A single tryptophan sits among the arginines, lysines and glutamates of a site formed mainly by helices and loops on a VRR-NUC domain-containing protein from Candidatus Competibacteraceae. The binder is an antibody Fv. Every structure and binding effect described here comes from computer prediction, with nothing measured.

Target sequence: MPRAFRLVPDNPKEVDRQAEIIRYLIAEPKVKFIIRVNGGGRFIKGAFVWFYKLFVKGYEPQHGKGVSDLIGLLRDGRFFAIEVKRPDSETKQDRAALQAAFLKIVQESGGVSGIAETWRDAKKIITGEQA

Starting antibody: VH: QVQLQQSDAELVKPGASVKISCKASGYNFTYFDTHWAKQKPEQGLEWIGYIFPYNGEQKYNEKFKGKATLTADKSSSTAYMQLNSLTSEDSAVYFCKRDSMSHWGQGTTLTVSS VL: DIQMTQSPASLSVSVGETVTITCRASENIFFVLAWYQQKQGKSPQLLVYAADLREDGVPSRFSGSGSGTQYSLKINSLQSEDFGSYYCQHHYQGTYTFGGGTRLEIK

Co-folded model of the target and the binder:
Amino acid sequence: MPRAFRLVPDNPKEVDRQAEIIRYLIAEPKVKFIIRVNGGGRFIKGAFVWFYKLFVKGYEPQHGKGVSDLIGLLRDGRFFAIEVKRPDSETKQDRAALQAAFLKIVQESGGVSGIAETWRDAKKIITGEQA
Amino acid sequence: QVQLQQSDAELVKPGASVKISCKASGYNFTYFDTHWAKQKPEQGLEWIGYIFPYNGEQKYNEKFKGKATLTADKSSSTAYMQLNSLTSEDSAVYFCKRDSMSHWGQGTTLTVSS
Amino acid sequence: DIQMTQSPASLSVSVGETVTITCRASENIFFVLAWYQQKQGKSPQLLVYAADLREDGVPSRFSGSGSGTQYSLKINSLQSEDFGSYYCQHHYQGTYTFGGGTRLEIK
């Protein structure tokens, strides 16, 4: 039986923004490598374990949060960080502040950082092209 | 505005050398590859190679090793391609382009004629 | 080196028709492929990056698809300005190879 036209997705939220950005970054010649960062943690033998901790000199440690969704290195040696945003406002205010602080640290240290909803946003961040 | 301005058309004799220029503006030339491609009349595109001005990294299509030499001058934001030992087979339009896929020079026509 | 085989080499079609152009790579290129349009006497222009990411200003009638070794550019409902030549290019692992090109002509 043919799969009918009834099941056509019509909601933009179903587009995997992160996957699209990763495909751009893989193909972008300026990018040396990318790391996709998982937030949160899981239970191991009854104890909760965070996937990572973020330590910044002079600040409280952050557990499983604060690092951008996508980080890596450019061919010119600069660190990059890209925070991926979904079309709707799903990010809590305190998490948004932590994400902004991380991006700011990267930028002030001579790296490249920004927030991207689309692969075109990521391209502007990586290449420095105008909006 | 991102722009790549190439030098004017050249008419040269067999056995000579030529140097084609590609002046970049509207972006930081140092941090992008500059690629070169060849297109003979009514034929397809061939990739020649690139240069990365930041560190001088170069890569060539094997077909063009010994034929083409790529250089870059960061202070003038200009890439150069020198073609040596010219023959009629080198008659073509040559393009420069930035590595980001959307920004090409206007092309430089080279005619090698006795 | 990775070879790119582009087909068809030429195609004669009418305005309003749908066209599919294909590129086959000799090995997996992991979506690292672009599509270009070149009109007579002009420089190539980017249509699609990373196999299916449409460049800004490119009409939605252009769509890229594919994976692994097989990639396609589809042009729905051709317009008069779509005639010209089309090229794929991969740049997987820092090597760059164009397909042989497709000349799209008005019938």

Numbering runs sequentially along each chain. Antibody residues are marked VH or VL, and unmarked residues belong to the target. Each mutant is compared with the parent, the best design so far.

## VH 32 and VL 53

What happens with tryptophan in place of VH Phe32 and isoleucine in place of VL Leu53? Computed binding goes down. In the parent, VH Phe32 rests against Lys30 and Thr127, while VL Leu53 lies among Glu20, Tyr24 and Trp119. A larger ring or a branch nearer the backbone could spoil either fit, but the mutant has no reliable pose to examine. The parent stays.

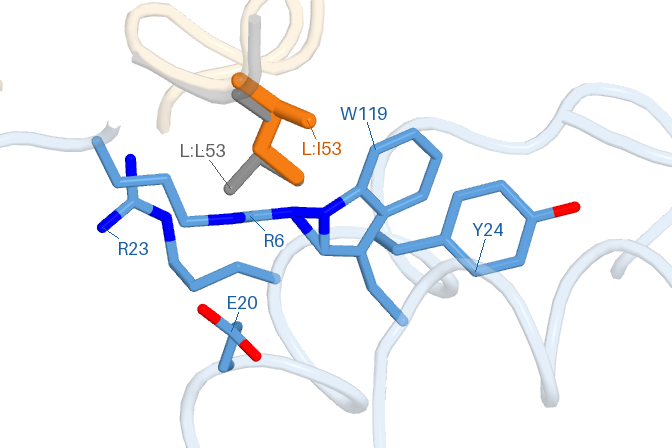
Isoleucine in place of VL Leu53 near Glu20, Tyr24 and Trp119, with the old side chain gray, the new one orange and target residues blue. In every panel, a dashed line is a polar contact in that particular model; the discussion ignores those that don't recur across predictions.

## VL 53 and VL 56

What about threonine in place of VL Leu53 and alanine in place of VL Asp56? The pair is expected to reduce affinity sharply and is dropped. Threonine offers less hydrophobic surface to Tyr24 and Trp119, and alanine cannot reproduce the aspartate's salt bridge to Arg120. Either loss might matter, though the mutant's placement is too uncertain to tell.

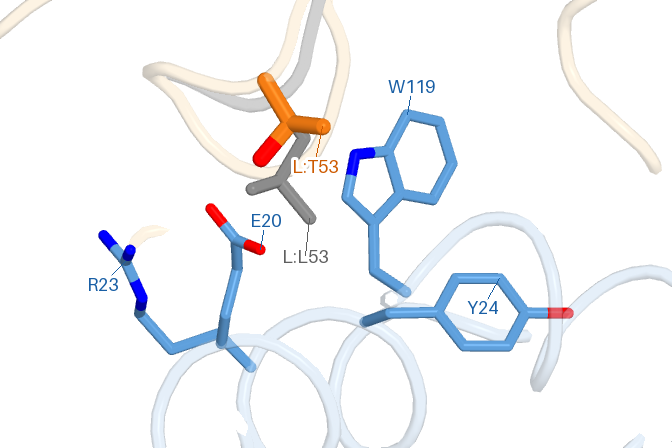
Threonine in place of VL Leu53, laid onto the parent's pose near Glu20, Tyr24 and Trp119.

## VH 54 and VL 52

How does the antibody fare with phenylalanine in place of VH Tyr54 and glutamate in place of VL Asp52? Computed binding goes up, and this mutant becomes the parent. The VH ring loses its hydrogen bond to the Asp76 backbone but still leans on that residue. The longer VL acid keeps the salt bridge to Arg23 and now also lies along it.

Elsewhere, VH Met101 meets Lys123 and Thr127, and VL Phe31 reaches Ile26. A closer overall fit may explain the gain, which cannot be assigned to either mutation alone.

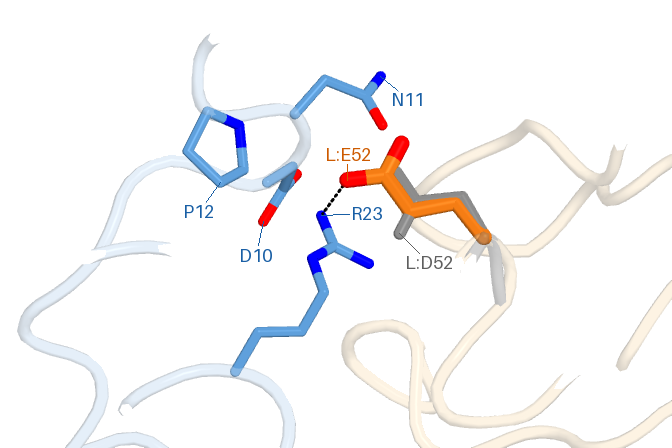
Glutamate in place of VL Asp52 near Arg23, with the old binder laid onto the new pose.

## VL 54

Does leucine in place of VL Arg54 make a difference? Predicted affinity is essentially unchanged, so the parent stays. Both residues hydrogen-bond to Arg120 through their own backbone, which probably explains why the side chain can be exchanged.

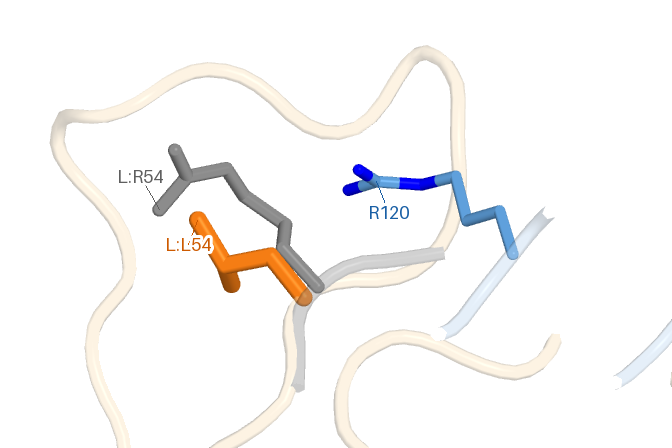
Leucine in place of VL Arg54 beside Arg120.

## VH 54 and VL 50

What follows from serine in place of VH Phe54 and glycine in place of VL Ala50? These mutations are expected to reduce affinity, and neither is kept. Serine only grazes Asp76, although VH Phe52 picks up contact there. Alanine sits against Arg23 and bonds to it through the backbone, whereas glycine merely brushes Arg23 and Ala27. The contacts of VH Met101 with Lys123 and Thr127, and of VL Phe31 with Ile26, also vanish, suggesting a generally looser interface.

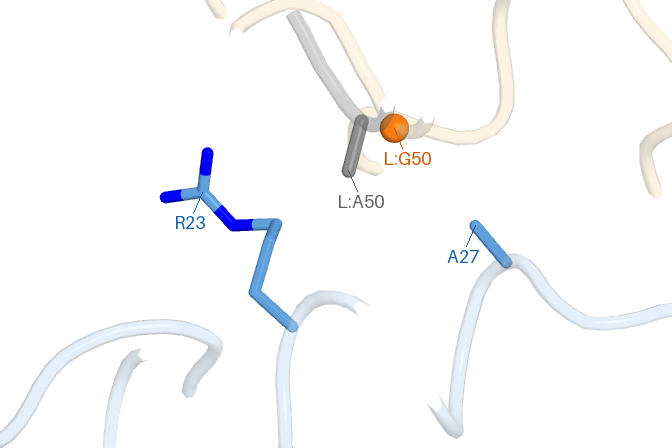
Glycine in place of VL Ala50 near Arg23 and Ala27.

## VH 31

What does phenylalanine in place of VH Tyr31 do? Computed binding holds steady, and the parent is retained. The ring still touches Asp76 and the backbone still bonds to Lys30, so the hydroxyl appears dispensable.

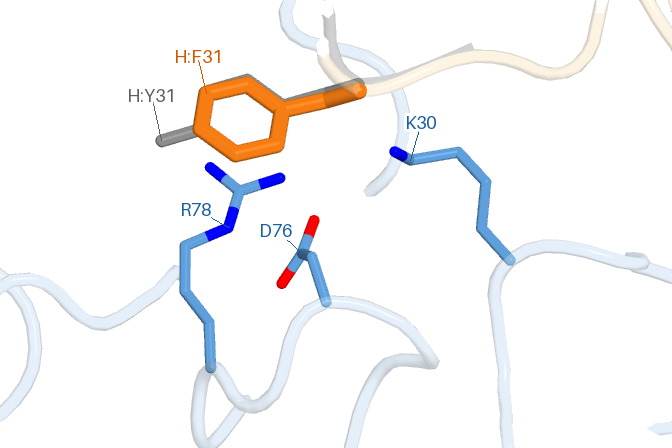
Phenylalanine in place of VH Tyr31 near Lys30, Asp76 and Arg78.

## VL 31 and VL 54

What is the effect of aspartate in place of VL Phe31 and tyrosine in place of VL Arg54? Little change in affinity is expected, and the parent stands. Aspartate gives up the ring's contact with Ile26 but stays against Arg23 and forms a salt bridge to it, perhaps an even trade. The tyrosine's backbone bonds to Trp119 as well as Arg120, with no evident net benefit.

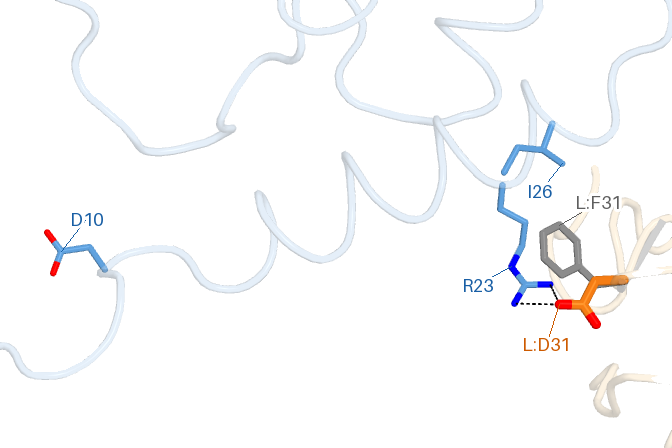
Aspartate in place of VL Phe31 near Arg23 and Ile26.

## VH 100

How does valine in place of VH Ser100 affect the complex? Computed binding stays about level, and valine is not carried forward. Either small side chain can rest against Pro29. A hydrogen bond appears between VL Tyr49 and the Glu28 backbone but seems to add little.

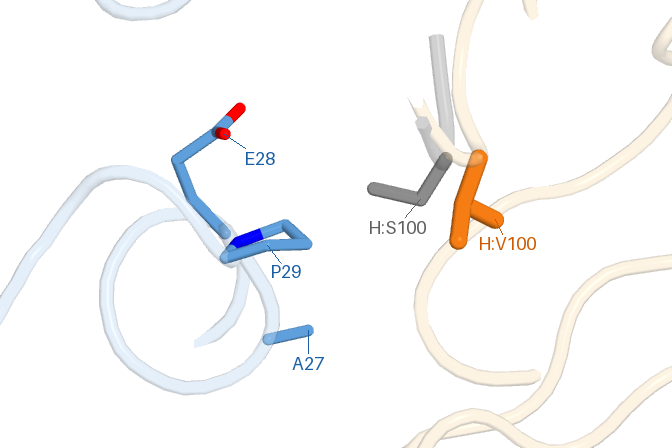
Valine in place of VH Ser100 beside Ala27, Glu28 and Pro29.

## VL 30 and VL 50

What comes of glutamine in place of VL Phe30 and leucine in place of VL Ala50? Computed binding goes down steeply, so the parent remains. VL Phe30 has no lasting contact with the target, whereas VL Ala50 is tucked against Arg23. Crowding by leucine is therefore plausible, but the mutant yields no dependable structure, and glutamine could act indirectly.

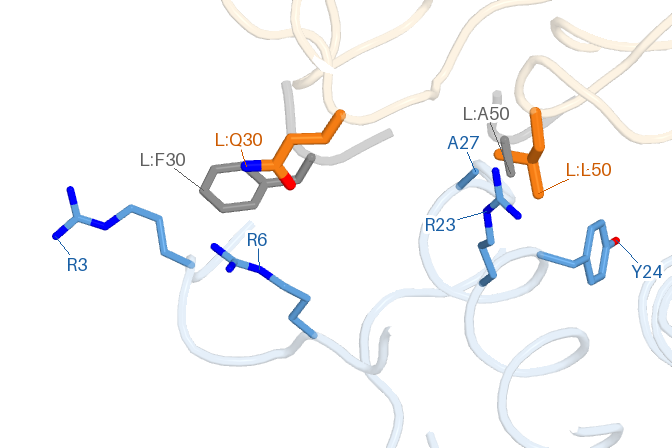
Leucine in place of VL Ala50 and glutamine in place of VL Phe30, with Arg23, Tyr24 and Ala27.

## VH 31 and VH 101

What if phenylalanine in place of VH Tyr31 is combined with glycine in place of VH Met101? The combination is expected to enhance affinity and becomes the parent. The ring keeps its Asp76 contact and adds Arg78, while the backbone bond to Lys30 persists. Glycine abandons methionine's contact with Thr127 and only skims Lys123.

Since the phenylalanine alone is neutral, glycine probably makes the difference, by itself or in combination. Lost contacts do not explain a gain, but less bulk or more flexibility may let CDR-H3 settle better.

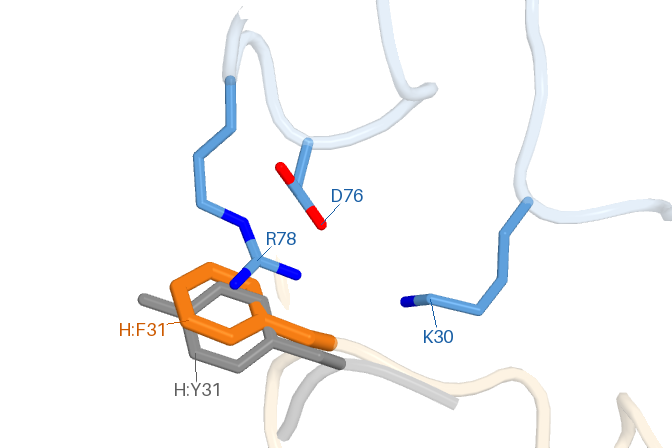
Phenylalanine in place of VH Tyr31 with Lys30, Asp76 and Arg78.

## VL 49

What does isoleucine in place of VL Tyr49, a framework residue, bring? Computed binding goes up, making this the new parent. Tyrosine touches Tyr24 and Ala27 and hydrogen-bonds to the Ala27 backbone. Isoleucine lets go of Ala27 and nestles against Tyr24 and Trp119. VL Val32 also leaves Ala27, while VL Asp56 turns a simple contact with Arg120 into a salt bridge.

This mutation is made alone, so the credit belongs to it. A compact hydrophobic group seems to suit the aromatic patch better than tyrosine does.

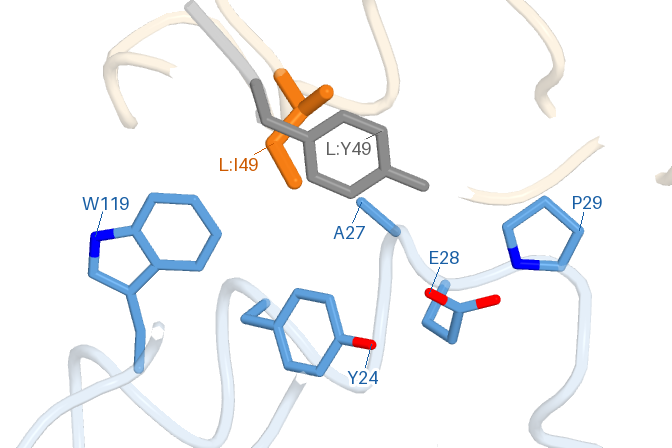
Isoleucine in place of VL Tyr49 near Tyr24, Ala27 and Trp119.

## VH 31 and VL 52

What results from tyrosine in place of VH Phe31 and lysine in place of VL Glu52? Predicted affinity hardly moves, and the parent is kept. Tyrosine makes the same contacts as phenylalanine. Lysine still lies along Arg23 but replaces the salt bridge with neighboring positive charges. A new hydrogen bond from VH His103 to Glu129 may compensate, or the bridge may be worth little.

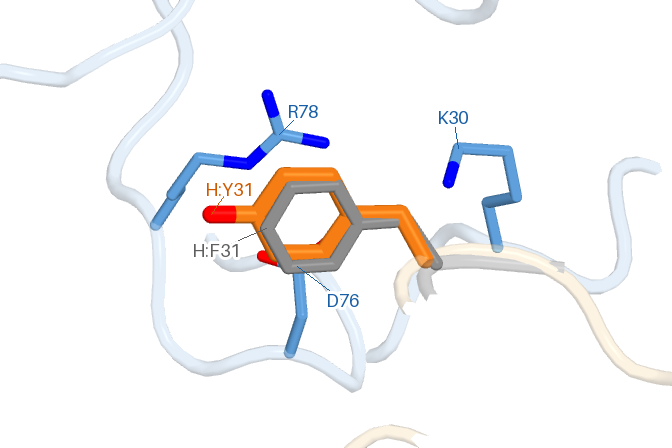
Tyrosine in place of VH Phe31 near Lys30, Asp76 and Arg78.

## VH 99 and VL 50

How do leucine in place of VH Asp99 and tyrosine in place of VL Ala50 fare? They are expected to reduce affinity greatly and are discarded. Leucine touches Pro29 just as aspartate does. Tyrosine spreads across Arg23, Ile26 and Ala27, but the backbone bond to Arg23 is lost. VL Phe31 loses Arg23 and Ile26, and VL Glu52 no longer lies snugly along Arg23. The large ring appears to displace its neighbors, though leucine may share responsibility.

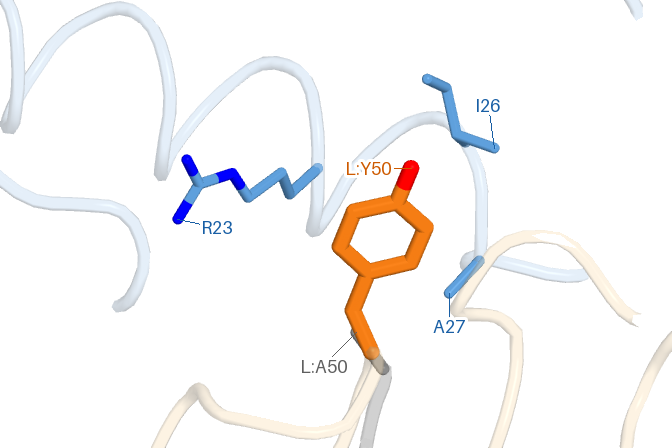
Tyrosine in place of VL Ala50 against Arg23, Ile26 and Ala27.

## VL 52

Does serine in place of VL Glu52 change matters? Computed binding is much the same, and glutamate stays. A hydrogen bond to Arg23 replaces both the salt bridge and the close side-chain contact. Together with the lysine mutant, this suggests that negative charge is optional here.

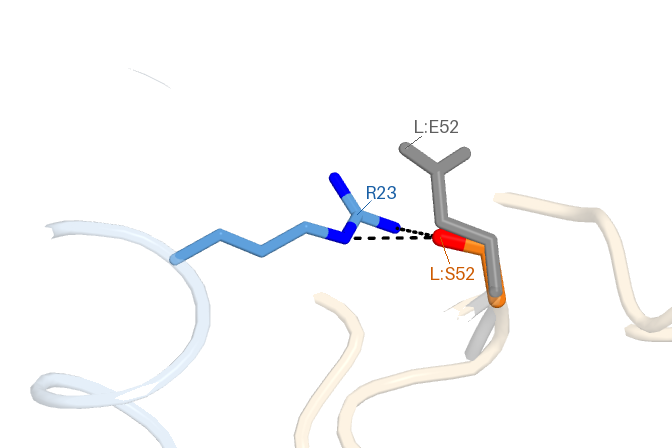
Serine in place of VL Glu52 beside Arg23.

## VL 53 and VL 54

What happens with lysine in place of VL Leu53 and glutamate in place of VL Arg54? Computed binding goes down, and the parent stands. Lysine retains leucine's contacts with Arg23, Tyr24 and Trp119, and forms a salt bridge and a hydrogen bond with Glu20. Glutamate preserves the backbone bond to Arg120.

However, VL Glu52 now lies near the like-charged Glu20, VL Phe31 leaves Ile26, and VL Ala50 loses its bond to Arg23. These shifts, or a charge beside the aromatic patch, may outweigh the new bonds, though the two mutations cannot be separated.

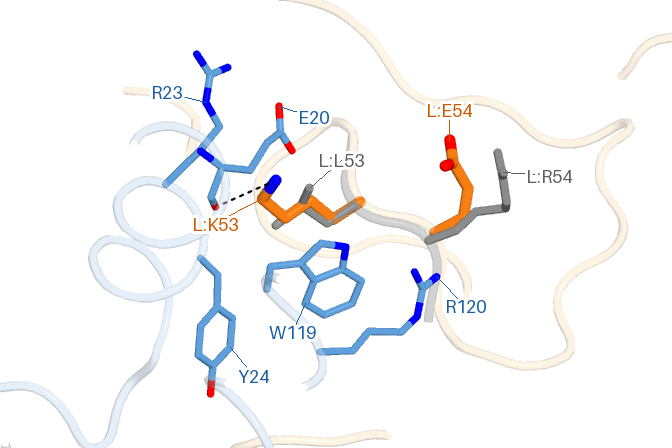
Lysine in place of VL Leu53 and glutamate in place of VL Arg54, with Glu20, Tyr24, Trp119 and Arg120.

## What the target wants

The best design carries VH Phe31, VH Phe54, VH Gly101, VL Ile49 and VL Glu52. Its predicted binding is far better than that of the starting antibody, and its interface is modelled with moderate confidence.

Final antibody: VH: QVQLQQSDAELVKPGASVKISCKASGYNFTFFDTHWAKQKPEQGLEWIGYIFPFNGEQKYNEKFKGKATLTADKSSSTAYMQLNSLTSEDSAVYFCKRDSGSHWGQGTTLTVSS VL: DIQMTQSPASLSVSVGETVTITCRASENIFFVLAWYQQKQGKSPQLLVIAAELREDGVPSRFSGSGSGTQYSLKINSLQSEDFGSYYCQHHYQGTYTFGGGTRLEIK

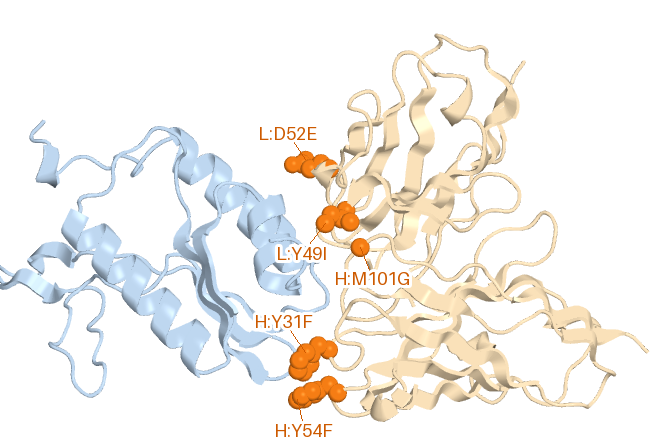
The whole final complex, with the target pale blue, the binder pale orange and side chains that differ from the start as orange spheres.

The predictions favor aliphatic side chains against Tyr24 and Trp119, namely isoleucine at VL 49 and leucine at VL 53. Beside Arg23 they favor alanine at VL 50. Around Asp76 they favor aromatic rings at VH 31 and VH 54, with no apparent need for a hydroxyl, and at VH 101 they lean toward glycine.

The modelled interface also pairs VH Asp33 and VH Glu57 with Arg75, VL Glu55 with Lys123, VL Asp56 with Arg120, and VH Arg98 with Glu129, though none of these bridges is tested alone. VL 31, VL 52, VL 54 and VH 100 tolerate some variation.

The predictions argue against glycine or bulky residues at VL 50, against replacing VL Leu53, and against shrinking VH 54. Each warning rests on paired mutations and is therefore tentative. Overall, they reward a close hydrophobic fit more clearly than additional polar bonds.